Designing a minibinder for a Sphingobium STAS/SEC14 domain-containing protein

Target sequence: MVEIDLLSDPDGIMAIFASGQWELVDVDLLYRNLRIELSRRRAHGRPIRILFDITEALRPSEAVAARTLWQMQRTFQPSDRVAILTNDIDQKKRLRLLLESTNVAVFSSKLPSEMWLTSDIDRPY

Starting binder: MSRERKIFELFKREPFSPEDLREFFRFVKEEHPGVFTGDRFKELKKILEKNGGSDTPAAFILLFEYLDDRGIDYLSFLIELIKEREKR

Backbone model:
């Protein structure tokens, strides 16, 4: 199950919550909806700051993970900041390596993720 | 509401200061006297220097990640820090 919670937040953080088992259709639906919302925010000159909270999501299949990476690459711009929040230490390490040269950072604690998203700091770790 | 959310909401109103960083170090060191020593801490210091080590928010982010990796509940120390700030 995937829920997008586009909270009105003074800090401008867009929260996305994932739970349960993800399928390819869930990924495509999420990114279709996300791109609509990003277009609205960019039109108003708002910086894009996203927290993907996957702490309640099951580990995706290889196919779903690959589709997600493809969607991220075609959706996010270099000026965007994206944080992934996971409670799985192995997943954190793997994702950090996979996303090393991107504007996507991976955290296991919410507080540093939100601090980084609202800061000008280039390197969160 | 989680402890993390409560703390984040509070610090949106009153950001961390260099004094807060110094007090945080003191609180953690009192409870875990060896945590800021050895090769792992030396690596943290090198990263802090590369990222503009006087930048208080950057220092806190890196420090939270350092403590989290060691299984230390940094949130309990932040709660104490908030209480000390309110006394001032």
């Amino acid at each position: 199950m995937v829920e997008i919670d586009l909270l009105s937040d003074p800090d401008g953080i867009m929260a996305i919550f994932a739970s349960g088992q993800w399928e390819l259709v869930d990924v495509d639906l999420l990114y279709r909806n996300l791109r609509i919302e990003l277009s609205r925010r960019r039109a108003h000159g708002r910086p894009i700051r996203i927290l993907f909270d996957i702490t309640e999501a099951l580990r995706p299949s290889e196919a779903v993970a690959a589709r997600t990476l493809w969607q991220m690459q075609r959706t996010f711009q270099p000026s965007d900041r994206v944080a992934i929040l996971t409670n799985d230490i192995d997943q954190k390490k793997r994702l950090r390596l996979l996303l090393e040269s991107t504007n996507v950072a991976v955290f296991s604690s919410k507080l540093p993720s939100e601090m980084w998203l609202t800061s000008d700091i280039d390197r969160p770790y | 509401m989680s402890r993390e959310r409560k703390i984040f909401e509070l610090f949106k109103r009153e950001p961390f200061s260099p004094e807060d960083l110094r007090e945080f170090f003191r609180f953690v060191k009192e409870e875990h006297p060896g945590v800021f020593t050895g090769d792992r801490f030396k690596e943290l210091k090198k990263i802090l220097e590369k990222n503009g080590g006087s930048d208080t928010p950057a220092a806190f982010i890196l420090l939270f990640e350092y403590l989290d990796d060691r299984g230390i509940d940094y949130l309990s120390f932040l709660i104490e820090l908030i209480k000390e700030r309110e006394k001032r």

Every structure and binding effect described here is computed, not measured.

Problem. Binder I61, in helix 4, packs against the target's M115, W116 and P124. What does I61→A do?

Solution. It is expected to hurt badly, and no reliable pose emerges. Alanine is probably too small to fill this hydrophobic site.

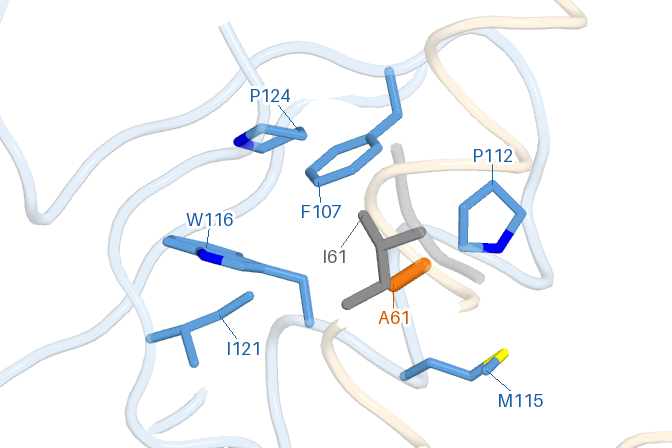
I61→A (old side chain gray, new orange) near the target's P112, M115, W116 and P124 (blue). Dashes in these pictures mark polar contacts in a single prediction; the description keeps to bonds found in a majority of the models.

Problem. Binder K12, in helix 1, forms a salt bridge with target D11. What if K12→E accompanies I61→D at the hydrophobic site?

Solution. The pair is predicted to bind far worse, with no dependable placement. Either mutation could be responsible: one puts like charges together, the other a charge among nonpolar groups.

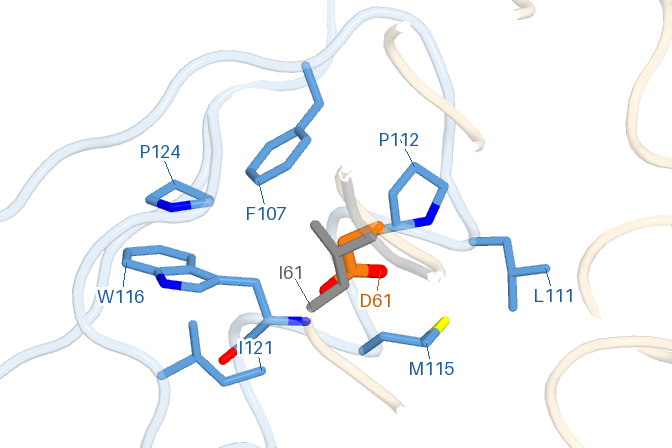
I61→D overlaid on the earlier pose, near target M115, W116 and P124.

Problem. In binder helix 4, L62 rests on target P124 and Y125, while E65 pairs with target K92 and R96 and touches F107. How do L62→V and E65→Y fare?

Solution. Together they are expected to reduce affinity sharply, leaving the pose uncertain. Losing the acid is a plausible cause, though valine's shorter reach may contribute.

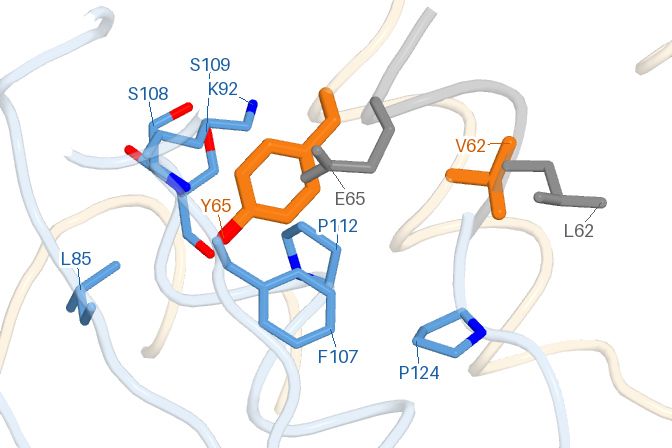
L62→V and E65→Y overlaid on the earlier pose, near target K92, F107 and P124.

Problem. Binder F64, also in helix 4, covers target L111, P112 and M115. What follows from F64→L with E65→L, at the acid facing target K92 and R96?

Solution. This round is expected to hurt, and gives no trustworthy pose. Leucine offers less surface than phenylalanine and cannot form salt bridges, so both mutations may cost something.

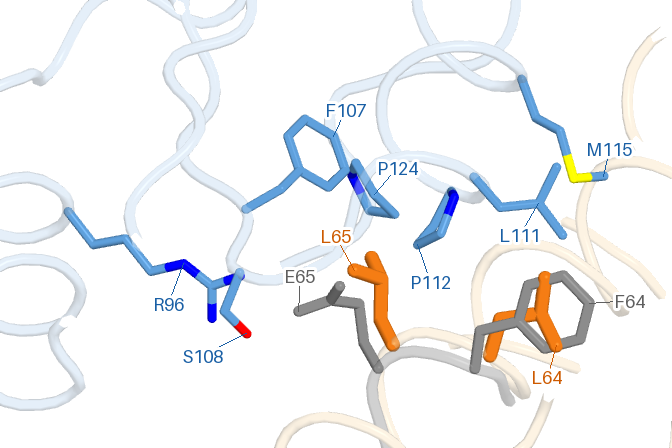
F64→L and E65→L near target R96, L111, P112 and M115.

Problem. Binder F11, in helix 1, makes no consistent contact with the target. Does F11→Y matter?

Solution. It is expected to enhance affinity greatly, and joins the working design. Y11 packs against target M115, which probably extends the interface, though the contacts do not reveal what the hydroxyl does.

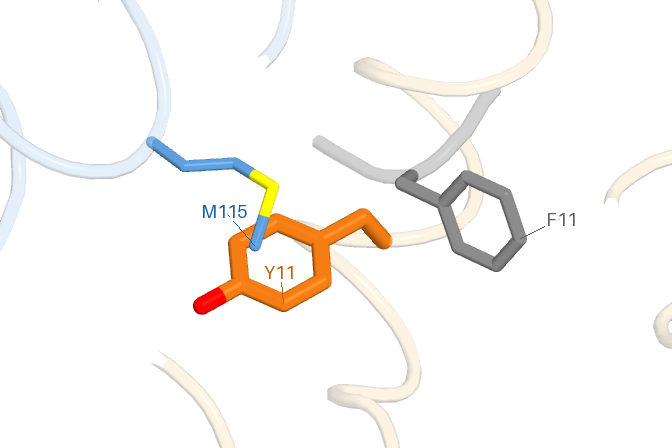
F11→Y beside target M115.

Problem. In the working design, binder loop residue F16 also touches target M115. What is the effect of F16→E?

Solution. The variant is predicted to bind much worse and cannot be placed reliably. A carboxylate is likely a poor substitute for a ring against methionine.

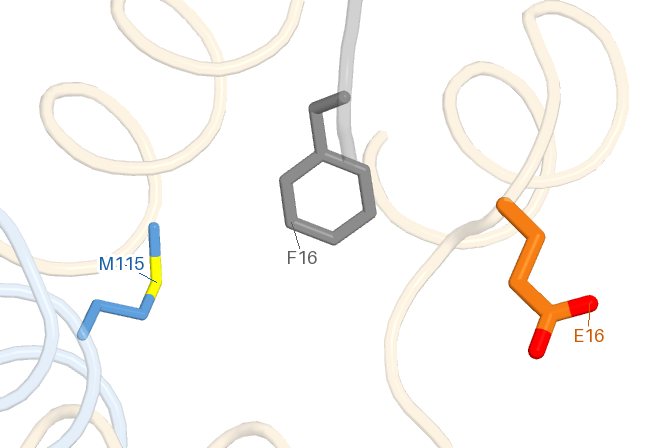
F16→E overlaid on the earlier pose, beside target M115.

Problem. Binder D55, in a loop, grazes target I121, and F64 lies over target L111, P112 and M115. What about D55→W with F64→D?

Solution. These are expected to hurt severely, and no clear pose results. Charging a hydrophobic contact is the likelier culprit, but the tryptophan is not tested separately.

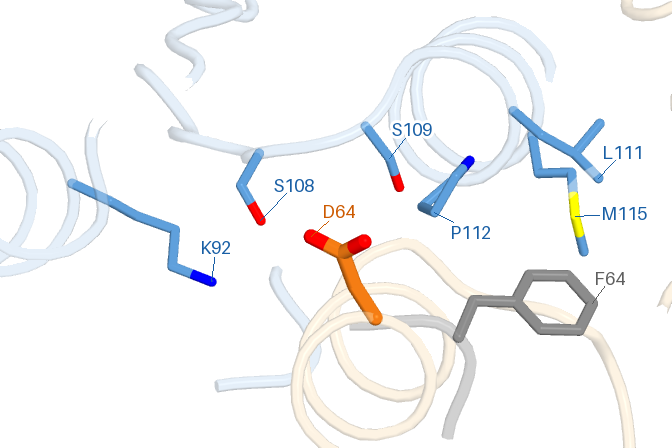
F64→D overlaid on the earlier pose, near target L111, P112 and M115.

Problem. Binder I7, in helix 1, brushes target L111. Binder Y74, in helix 5, hydrogen-bonds to target S109 and packs against it and L111. How do I7→M and Y74→R perform?

Solution. The pair is expected to reduce affinity greatly, with the binding mode unresolved. Arginine may replace the ring poorly and brings positive charge near target K110; methionine's share is unknown.

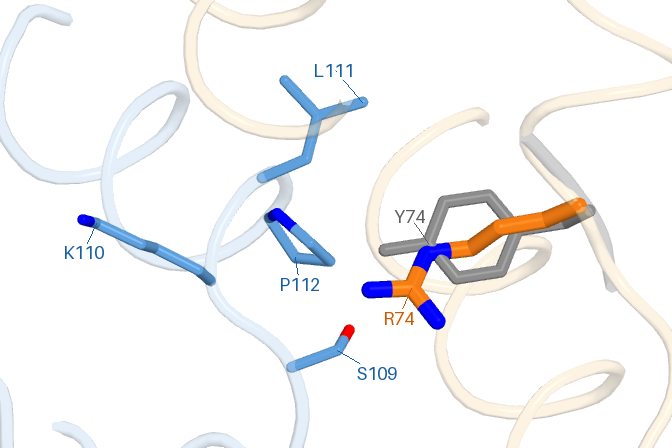
Y74→R overlaid on the earlier pose, near target S109, K110 and L111.

Problem. Binder R5, in helix 1, forms salt bridges with target D11 and E114. Binder D68, in helix 4, lightly contacts target S108 and S109. What happens with R5→E and D68→A?

Solution. This combination is predicted to bind far worse and has no convincing pose. Glutamate probably repels the target's acids, while alanine gives up a polar group near the serines.

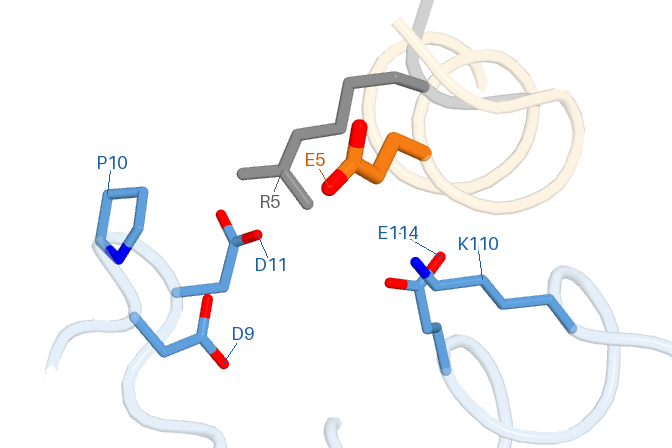
R5→E overlaid on the earlier pose, near target D9, D11 and E114.

Problem. Binder P57, in helix 4, only skims target M115 and I121. What does P57→W bring?

Solution. It is expected to hurt considerably. W57 packs on target M115 and hydrogen-bonds to its backbone, and binder Y74 gains target P112. However, binder F16, I61 and Y74 lose target M115, P112 and L111, respectively. The bulky ring seems to disturb the existing fit.

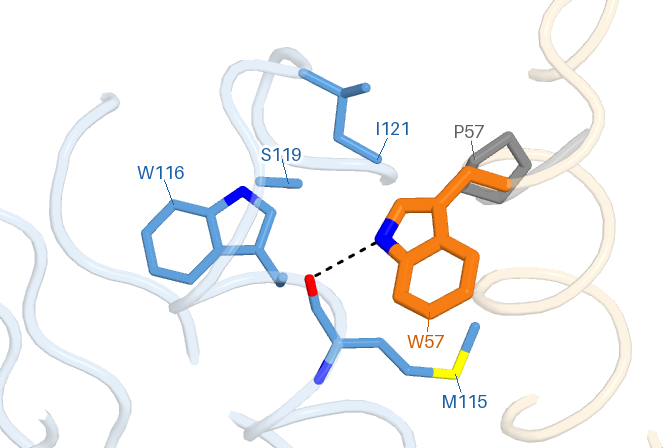
P57→W near target M115, W116 and I121.

Problem. Binder E65 pairs with target K92 and R96, touches F107 and hydrogen-bonds to the S108 backbone. Binder D68 sits loosely by target S108 and S109. How do E65→A and D68→E compare?

Solution. They are expected to reduce affinity steeply. E68 reaches target K92 and S108, but A65 merely grazes target P124 and Y125, and binder F16, I61 and Y74 lose packing contacts. An acid at 68 apparently cannot replace one at 65, perhaps because target R96 loses its partner.

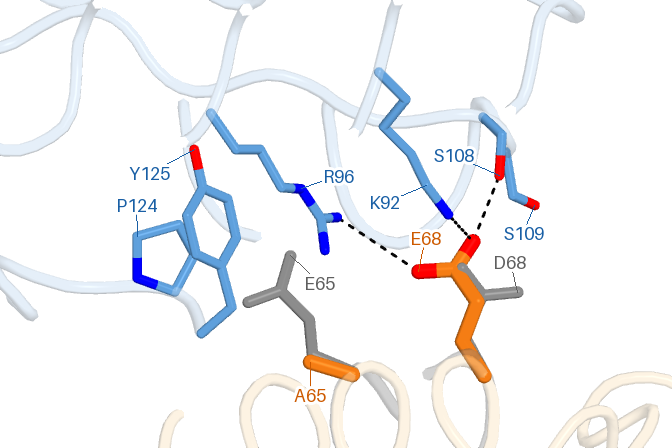
E65→A and D68→E near target K92, R96 and S108, with the old binder overlaid on the new pose.

Problem. Binder F8, in helix 1, packs against target D11, L111, E114 and M115. What does F8→L change?

Solution. It is predicted to bind worse. L8 retains only target E114 and M115, while binder K12 and F16 stop packing on target D11 and M115, respectively. Spanning this site probably takes a broad ring.

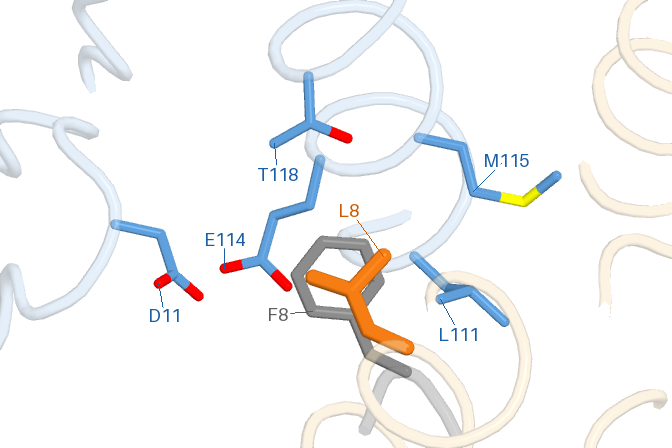
F8→L near target D11, L111, E114 and M115.

Problem. Binder K12 packs and pairs with target D11, and binder E65 bridges target K92 and R96. What comes of K12→R with E65→D?

Solution. The pair is expected to help, and both mutations enter the working design. R12 and D65 keep the salt bridges, although D65 gives up the contacts with target F107 and S108. Binder D68 gains a hydrogen bond to target S109. The shorter acid may let helix 4 settle better, but arginine could equally deserve the credit.

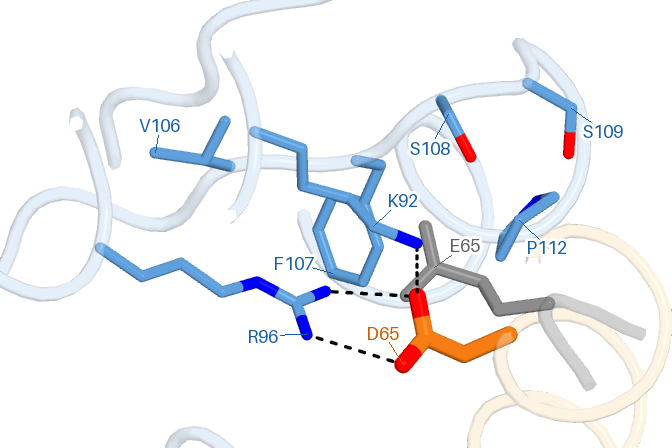
E65→D near target K92, R96, F107 and S108.

Problem. Binder F8 still spans target D11, L111, E114 and M115, while binder S54, in helix 3, has no lasting target contact. What do F8→Y and S54→K do?

Solution. Predicted affinity is about the same, so neither is kept. Y8 hydrogen-bonds to target D11 and packs on L111 and E114, but loses M115; K54 stays unengaged. The new bond may offset the lost packing.

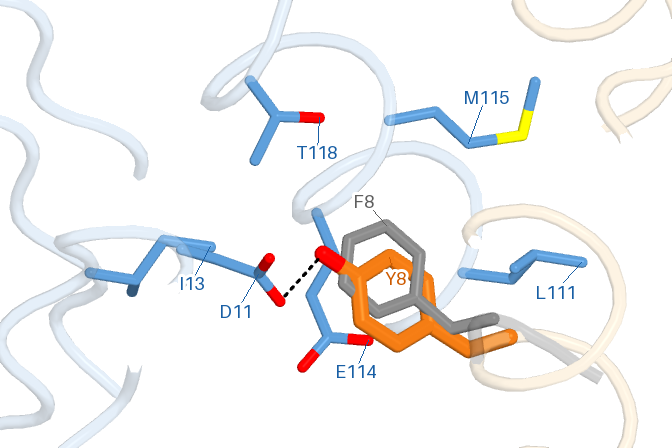
F8→Y near target D11, L111, E114 and M115.

Problem. Binder F16 rests against target M115 from its loop. How does F16→A fare?

Solution. It is expected to hurt greatly. A16 makes no steady contact, and although binder A58 gains target I121, binder I61 loses target P112 and binder D68 its bond to target S108. With glutamate also unfavorable here, the large nonpolar ring itself seems to matter.

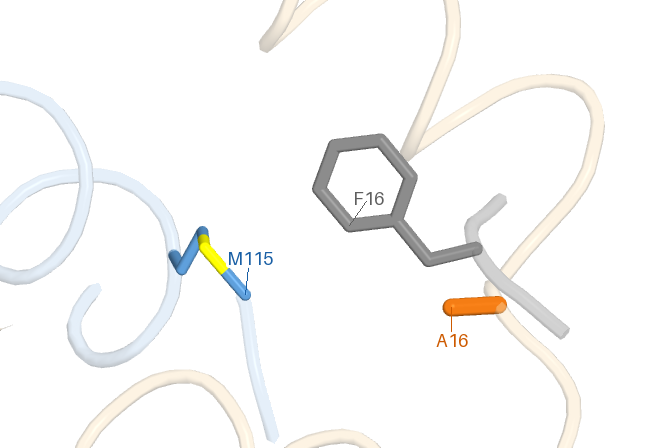
F16→A beside target M115.

Problem. Binder Y11 packs on target M115. What does Y11→F do in the current working design?

Solution. The reversal is predicted to bind worse. F11 loses target M115, binder D68 loses its bond to target S108, and binder E9 comes near the like-charged target D11, though binder A58 gains target I121. The hydroxyl may help position the ring.

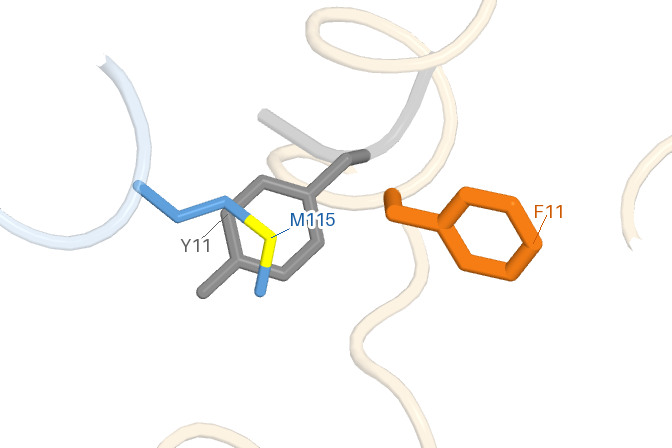
Y11→F beside target M115.

Problem. Binder L62 now packs against target P124. What is the result of L62→F?

Solution. It is expected to leave affinity essentially unchanged, and is not kept. F62 still touches target P124. Binder K50 and A58 gain target D122 and I121, while binder I61 and D68 lose target P112 and S108, respectively. These shifts may cancel.

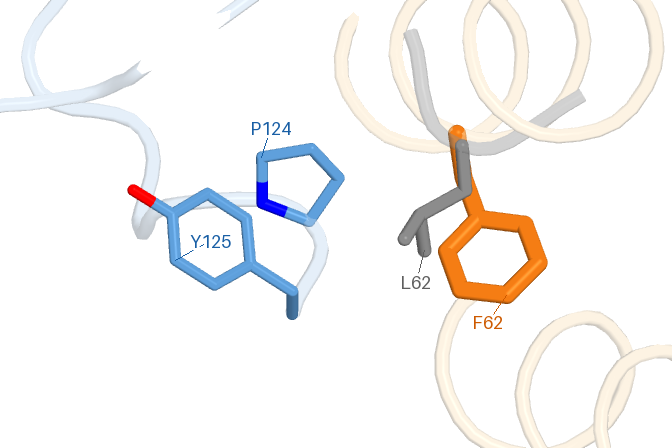
L62→F near target P124 and Y125.

The best design carries F11→Y, K12→R and E65→D. It has a confidently modelled interface and is predicted to bind far better than the starting binder.

Final sequence: MSRERKIFELYRREPFSPEDLREFFRFVKEEHPGVFTGDRFKELKKILEKNGGSDTPAAFILLFDYLDDRGIDYLSFLIELIKEREKR

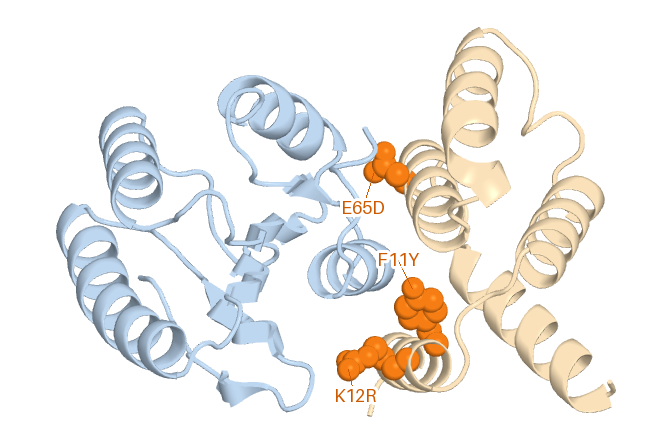
The final complex, with the target pale blue, the binder pale orange and mutated side chains as orange spheres.

The predictions favor a binder that covers the target's L111, P112, M115 and W116 with substantial hydrophobic side chains: an aromatic ring at 8, tyrosine at 11, phenylalanine at 16 and isoleucine at 61. Binder F64 and Y74 also appear important, though they are only changed alongside other residues. Binder position 62 accepts leucine or phenylalanine against target P124.

Around this patch, the predictions favor complementary charges. Binder R5 and R12 face the target's acidic D9, D11 and E114. Binder D65 pairs with target K92 and R96, supported by binder D69 at K92, while binder D68 hydrogen-bonds to target S108 and S109. The evidence for these charges comes from paired mutations and modelled contacts. The changes to avoid are shrinking or charging the central hydrophobic residues, reversing the positive charges, removing the acid at 65, and placing a bulky tryptophan at 57.